Shaping a minibinder against primosomal replication protein N

How does a small protein grip a surface made mostly of strands and loops? This site on primosomal replication protein N, from Burkholderiales, mixes backbone groups that can form hydrogen bonds with nonpolar side chains and charged arginines. A binder must replace the water around them with suitable partners while holding its own shape. All structures and outcomes here are computed rather than measured, with each effect on binding estimated by scoring the interface of a predicted complex.

Target sequence: MNRVVLTAQIVERQALRYTPAGLPALDLRVAHDSVVQEAGASRKVSFEMRAVGIGAMAERLNRIAVGDTARIAGFLGPIARGKSVVLHITELQSIDPQAPEPAATVREP

Starting binder: SKKRKRVYKLFDELREDIIKNSKSEKERKKSLNSFDNWLKLFEKGELEKIDFDDYDPSYQPPEIYFKKLKKIVKVVKQ

Modelled complex:
């Protein structure tokens, strides 16, 4: 079994490219932030990772705005010559548009 | 155009290579599906966006066809 489900913000998206099979491919960087329970303690989990969509998924992912949060699922695979992994996105379960950020936070008196 | 006709001739040769050299019906079908994709990319002006370093033999055709495909990409770029 190799299945990952992740809620993550799209923080970077490359230009659409094509695999040697001629399928569209889209490379992403995604950011995950959560609080989980482990061994009786709350732990903050924060990381970025690479992700990729191929074929129809690449086209769907290309329509997501940078900054939007998505619930994604897929499998982990190796980067061609590295020891790092990339999330191959095979499911896009929901999209939550980024809320506008306030321009600046001013401490109220 | 003369360049466009040259490209189509090279694609025709590549298609014949796939038909002649495929080792099974499954491999031939996979390689011809990729051929159709390559031709569509050329017609969209996107053929040069193929990343040949992203090779995965589990779903992609044998690398033997990439020499001629790279030649076609080179002609497209001229």
């Amino acid at each position: 079994m190799n299945r990952v489900v992740l809620t993550a913000q799209i923080v970077e998206r490359q230009a659409l490219r094509y695999t040697p099979a001629g399928l569209p491919a889209l490379d992403l960087r995604v950011a995950h932030d959560s609080v989980v329970q482990e061994a009786g303690a709350s732990r903050k989990v924060s990381f970025e990772m690479r992700a990729v969509g191929i074929g129809a998924m690449a086209e769907r992912l290309n329509r997501i705005a940078v900054g939007d949060t998505a619930r994604i699922a897929g499998f982990l695979g190796p980067i061609a010559r590295g020891k790092s992994v990339v999330l191959h996105i095979t499911e896009l379960q929901s999209i939550d548009p980024q809320a506008p950020e306030p321009a600046a936070t001013v401490r109220e008196p | 155009s003369k360049k466009r006709k040259r490209v189509y001739k090279l694609f025709d040769e590549l298609r014949e290579d796939i038909i002649k050299n495929s080792k099974s019906e499954k491999e031939r079908k996979k390689s011809l599906n990729s051929f159709d994709n390559w031709l569509k990319l050329f017609e969209k002006g996107e053929l040069e966006k193929i990343d040949f370093d992203d090779y995965d033999p589990s779903y992609q055709p044998p690398e033997i066809y990439f020499k001629k495909l790279k030649k076609i990409v080179k002609v497209v770029k001229q």

At the start, the binder gathers around the target stretch from R17 to L23. Its second helix supplies S34, N37, W38 and L41, a long loop adds contacts from E46 to P61, and its third helix supplies F66. Each step makes one edit to the reference, the best design so far.

Binder loop residue D54 forms a salt bridge with target R17. What does D54M do? The edit is expected to enhance affinity, and it becomes part of the reference. Methionine lies against target R17, T19, A25 and I79. Next door, binder Y55 gains contact with target P78 and I79, including a backbone hydrogen bond to I79, while binder L41 and Y59 give up some contacts. A flexible nonpolar chain covering this patch, together with the new hold on the neighbouring target loop, probably outweighs the salt bridge.

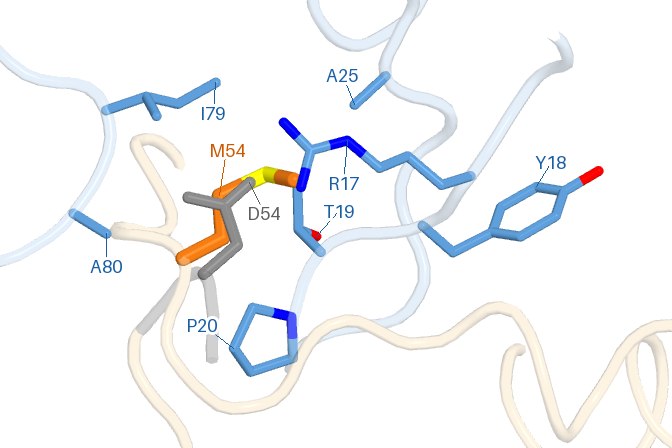
D54M near target R17, T19, A25 and I79, with the old side chain gray, the new one orange and target residues blue. Only one of the repeated predictions is pictured each time, with dashes for its possible hydrogen bonds; only those that persist from model to model count as bonds in the text.

In the binder's loop, K49 rests against target Y18, and their backbones share a hydrogen bond. How does K49L fare? It is predicted to bind much more weakly, so lysine stays. Leucine preserves both interactions, but binder Y55 loses contacts with target P78, I79 and R81, even as binder L41 and M54 gain a little packing. Replacing a charged, water-loving side chain with hydrocarbon may shift how the whole loop sits.

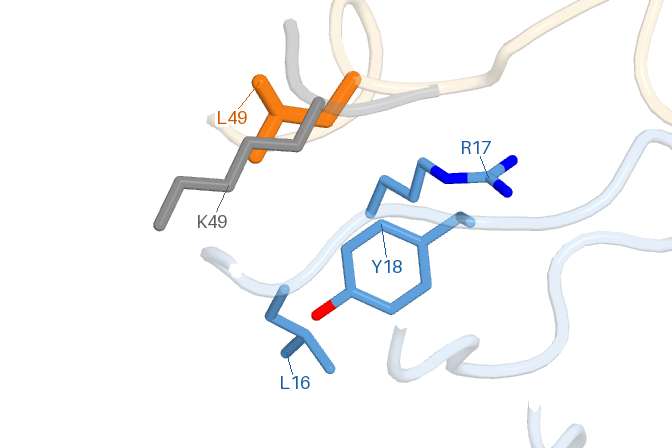
K49L beside target L16, R17 and Y18.

What follows from Y59I, at a binder loop position that only grazes target A21? Predicted binding is about the same, and the edit is not kept. Isoleucine reaches target L23 and binder L41 meets target G22, while binder P61 comes away from target P20. These small exchanges may simply cancel.

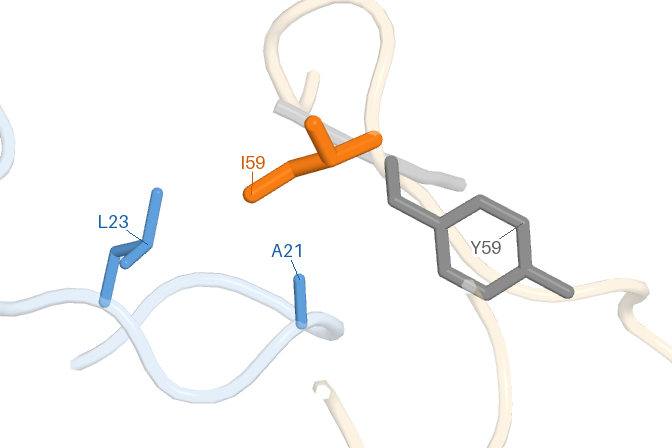
Y59I with target A21 and L23.

Binder K49 still holds target Y18 through packing and backbone pairing. What happens with K49V? The result is a large predicted loss, and the reference stands. The variant cannot be placed reliably on the target, so there are no new contacts to interpret. Since leucine and valine both fare badly, this position probably benefits from lysine's charge or flexible reach.

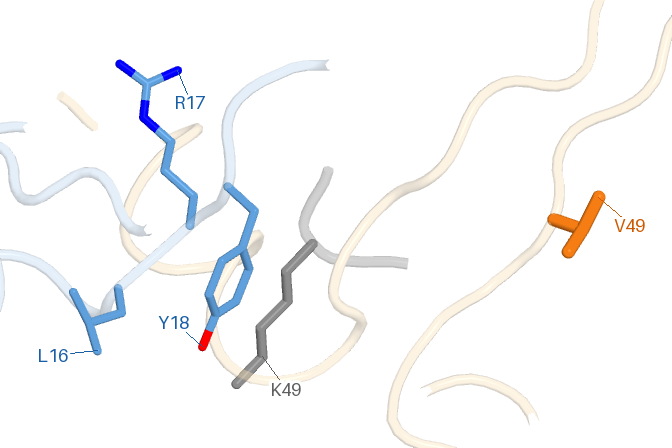
K49V laid onto the earlier design's pose, near target L16, R17 and Y18.

Binder loop residue I50 lies at the fringe of contact with target Y18, T19 and P20. Does I50T change anything? By the score the two designs are about level, and isoleucine remains. Threonine brushes the same residues, and binder P57 picks up target L23. Both side chains are compact and branch at the beta carbon, so a similar shape may make up for the added polarity.

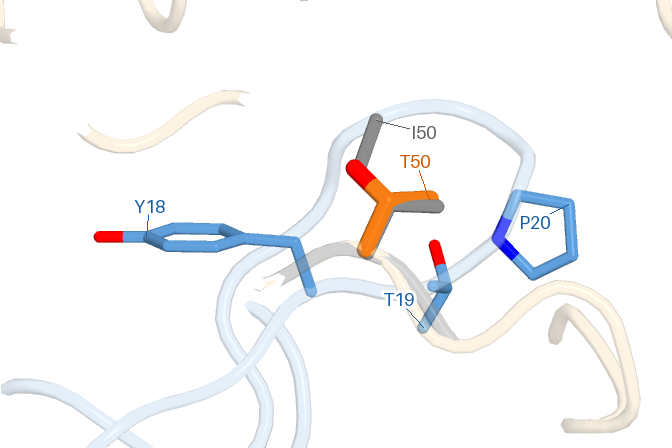
I50T next to target Y18, T19 and P20.

In the reference, binder loop residue Q60 makes only glancing contact with target P20. What is the effect of Q60W? Expected affinity hardly moves, so glutamine is retained. Tryptophan settles against P20, as aromatic rings often do with proline, but binder P61 loses its contact with target A21. The new packing seems to come at a neighbour's expense.

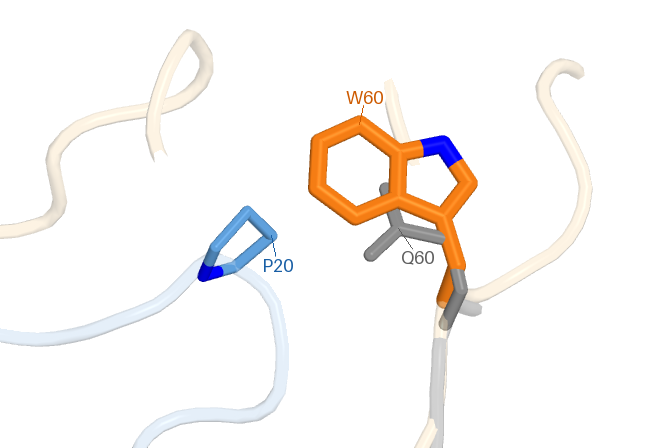
Q60W beside target P20.

On the binder's second helix, L41 leans on target Y18. How does the shorter side chain of L41V compare? This variant is superior by the score, and the reference now carries D54M/L41V. Valine still meets Y18, and binder P57 gains contact with target L23. The smaller residue may let helix and loop seat more comfortably, although the contacts do not fully explain the result: the same P57 contact appears with I50T to no clear benefit.

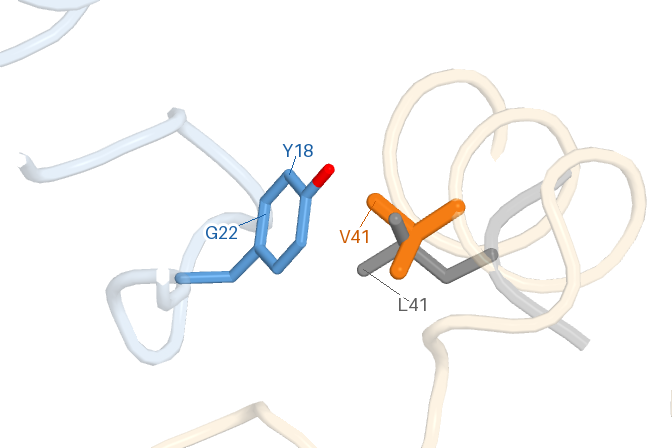
L41V with target Y18 and G22.

Binder P57, in the loop, now sits against target L23 and I54. What comes of P57L? The variant is a poorer predicted binder and is set aside. Leucine finds no lasting contact with the target. Binder Y55 also loses its hold on target R81, and binder D56 loses a hydrogen bond to the backbone of target A21. Proline's ring restricts the backbone, which plausibly keeps these neighbours aimed at their partners.

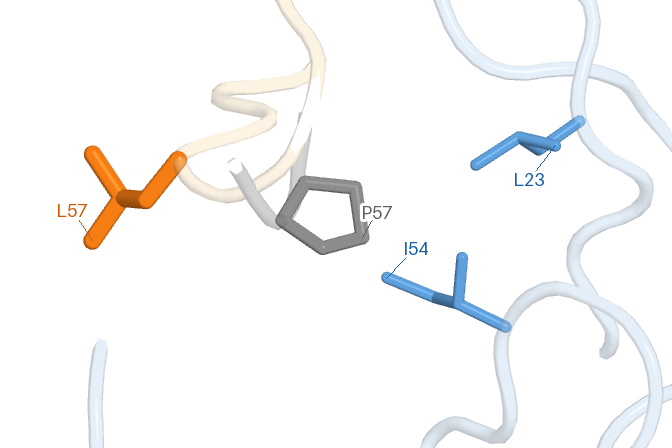
P57L near target L23 and I54.

S34, on the binder's second helix, touches target A21. What does lengthening it through S34Q achieve? The edit is expected to reduce affinity, and serine stays. Glutamine still touches A21, but binder P61 parts from target P20 and A21. The longer side chain may crowd the space where the binder's helix and loop close around this target turn.

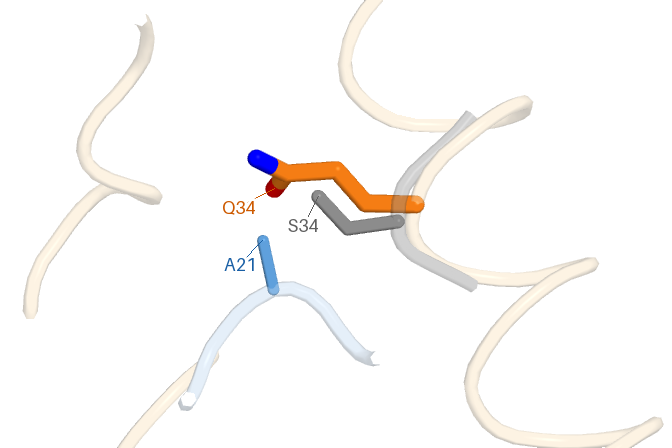
S34Q beside target A21.

Binder loop residue E46 lies along target Y18 and forms a hydrogen bond with it. How does E46V turn out? It is far inferior by the score and is not adopted. No dependable arrangement of the complex emerges, which leaves the cause uncertain. A short, branched hydrocarbon may lack the reach and polarity that suit this spot, or may distort the loop.

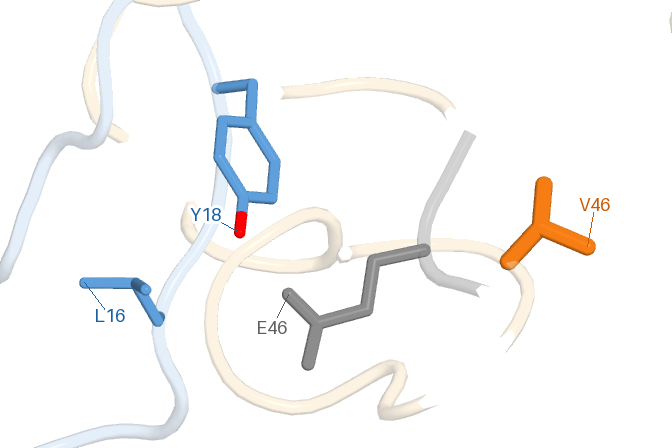
E46V laid onto the earlier design's pose, with target L16 and Y18.

Binder Y55 spans the target loop from P78 to R81, pairing backbones with I79 and forming a hydrogen bond to the backbone of R81. What if Y55F removes its hydroxyl? Predicted affinity is essentially unchanged, and the reference keeps tyrosine. Phenylalanine gives up the bond to R81 but retains the packing and the backbone pairing. The ring and main chain therefore appear to do most of the work at this loop position.

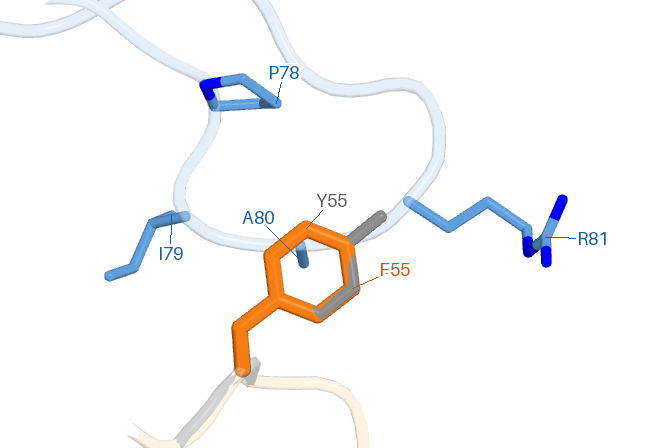
Y55F along target P78, I79, A80 and R81.

What happens when I50G removes the binder side chain that skims target Y18, T19 and P20? The design is predicted to bind far more weakly, and I50 is kept. The prediction offers no trustworthy placement on the target. Glycine removes bulk and frees the backbone, so the likely role of isoleucine is to brace the loop between binder K49 and D51, both of which pair with the backbone of target Y18.

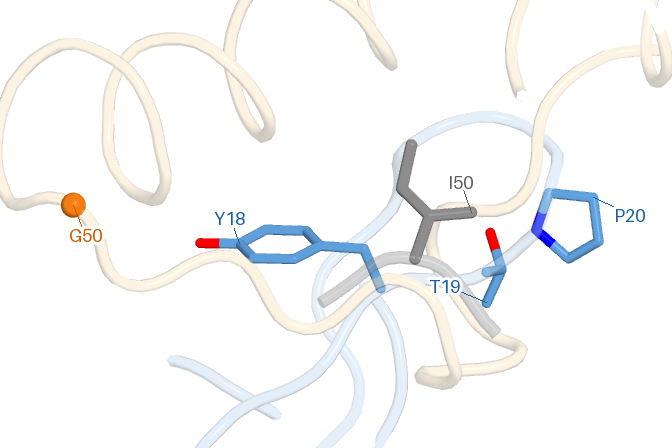
I50G laid onto the earlier design's pose, by target Y18, T19 and P20.

Binder M54 covers target R17, T19, A25 and I79. With V41 now in place, what does the reversal M54D do? It brings a predicted loss, so methionine remains. Aspartate restores the salt bridge to R17, and binder Y59 and Q60 gain contacts with target L23 and A21, respectively. However, binder Y55 loses its packing against target P78 and I79 and its backbone bond to I79. This mirrors the first step and supports the idea that methionine helps position its aromatic neighbour.

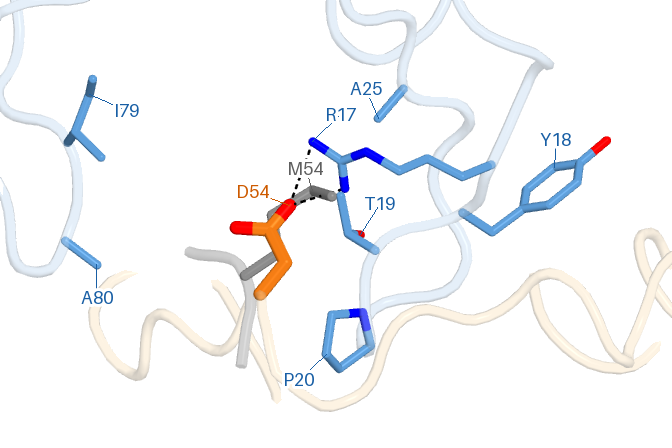
M54D near target R17, T19, A25 and I79.

F52, in the binder's loop, has only marginal contact with target P20. Where does F52M leave the design? It is inferior by the score, and the reference is unchanged. Methionine is just as peripheral to P20. Binder K49 gains contact with target R17 and binder D56 with target P20, while binder P57 loses target L23. The rigid ring may support the loop from within, though these mixed changes do not settle the matter.

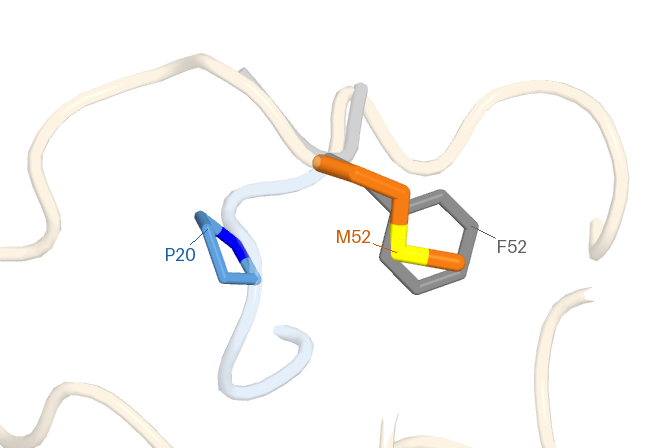
F52M beside target P20.

Binder I50 only lightly contacts target Y18, T19 and P20. How does a long, positively charged replacement, I50R, perform? It makes a much poorer predicted binder and is dropped. The complex has no reliable modelled arrangement. Arginine may fit badly where a compact residue supports the loop, and its charge could also be unwelcome near target R17.

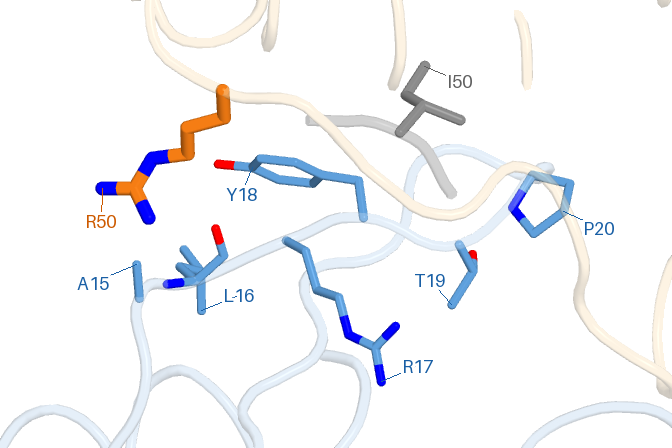
I50R laid onto the earlier design's pose, along target A15 to P20.

What about the opposite charge, I50E, in place of the same isoleucine at the edge of target Y18, T19 and P20? This edit is expected to reduce affinity sharply, and isoleucine again stays. Once more the binder's placement is unresolved. With both charges disfavoured, repulsion from target R17 cannot be the whole explanation. A need for a compact, uncharged, branched side chain would fit threonine, glycine, arginine and glutamate alike.

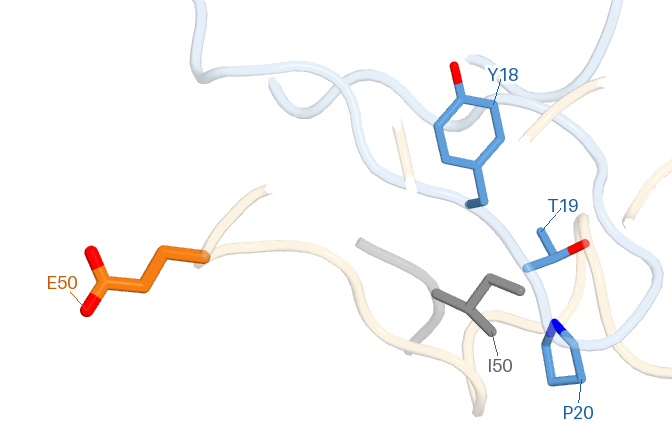
I50E laid onto the earlier design's pose, near target Y18, T19 and P20.

Binder loop residue P61 nestles against target P20 and A21. What results from P61Y? The variant is predicted to bind more weakly, so proline is retained. Tyrosine contacts P20 but no longer A21, and binder D56 gains contact with P20. The small, rigid proline ring probably matches this turn better than a large aromatic group does.

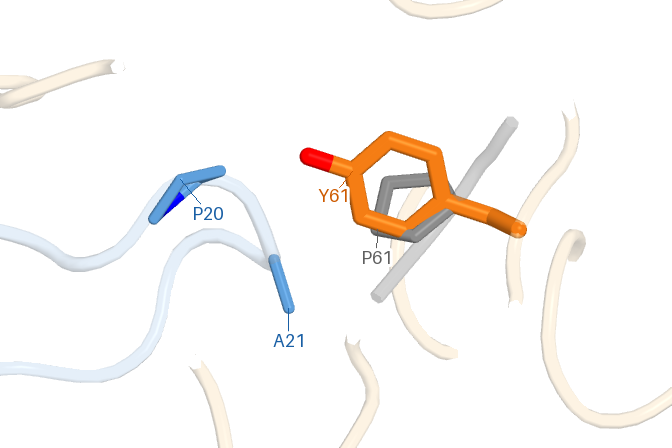
P61Y with target P20 and A21.

K44, on the binder's second helix, is just within reach of target Y18 and E59. Does K44N matter? It yields a predicted loss and is not carried forward. Asparagine makes no persistent contact with the target. Lysine may offer a loose attraction to target E59, and asparagine is also less suited to helices, but such faint contacts cannot establish either cause.

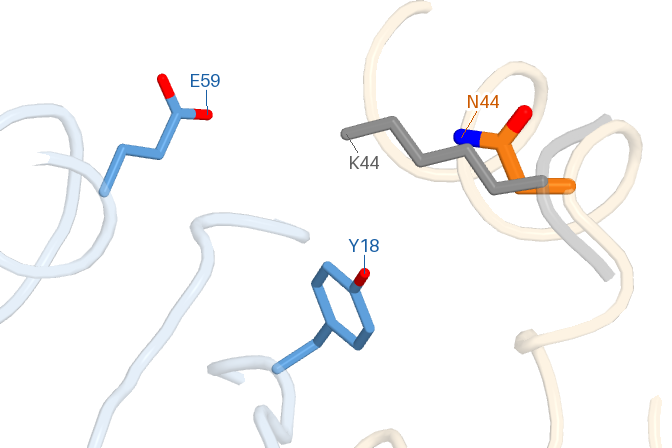
K44N near target Y18 and E59.

Binder E46 both packs against target Y18 and forms a hydrogen bond with it. What does neutralising it with E46Q do? The variant roughly ties with the reference by the score, and glutamate stays. Glutamine keeps the packing without the hydrogen bond, and binder K49 gains contact with target R17. Set beside E46V, this suggests that a long polar side chain matters more than the charge or that particular bond.

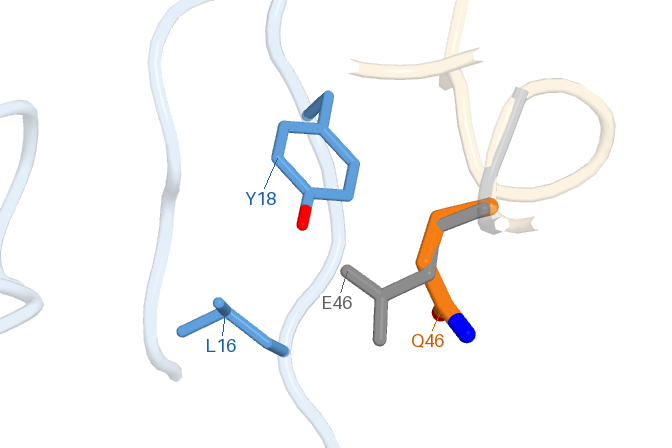
E46Q beside target L16 and Y18.

The best design overall carries D54M/L41V. It is far superior to the starting binder by the score, and its interface is predicted with confidence.

Final binder: SKKRKRVYKLFDELREDIIKNSKSEKERKKSLNSFDNWLKVFEKGELEKIDFDMYDPSYQPPEIYFKKLKKIVKVVKQ

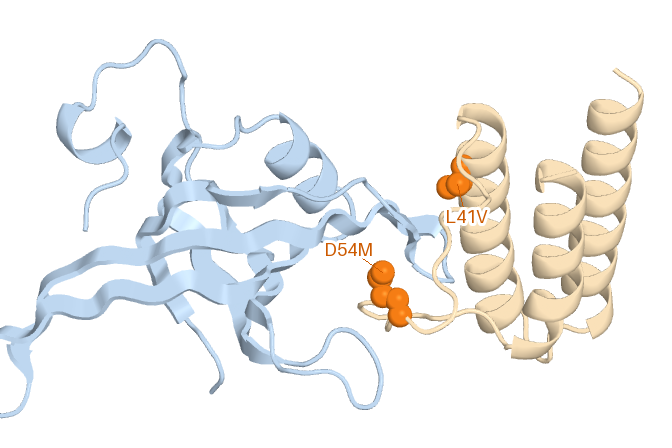
The whole final complex, with the target pale blue, the binder pale orange and the side chains changed by D54M/L41V as orange spheres.

What, then, does this target want from a binder? The predictions favour a grip on the target stretch from R17 to L23, extended to the loop from P78 to R81. Binder K49 and D51 pair with the backbone of target Y18, and D51 forms a salt bridge with target R17. Binder N37, W38 and D56 supply hydrogen bonds to the backbone at target P20 and A21, while binder F66 rests on P20. Around target Y18, the favoured binder residues are valine over leucine at 41, a long polar side chain at 46 and lysine at 49. The extension goes with a flexible nonpolar methionine at binder position 54 and an aromatic ring at 55, whose hydroxyl is optional.

The predictions also favour keeping the binder's apparent supports: a small serine at 34, lysine at 44, a compact branched residue at 50, phenylalanine at 52 and prolines at 57 and 61. Positions 59 and 60 accept the replacements tried, with no predicted gain. Aspartate at 54 is disfavoured despite its salt bridge, and the choices most to avoid are leucine or valine at 49, valine at 46, and glycine or a charged side chain at 50.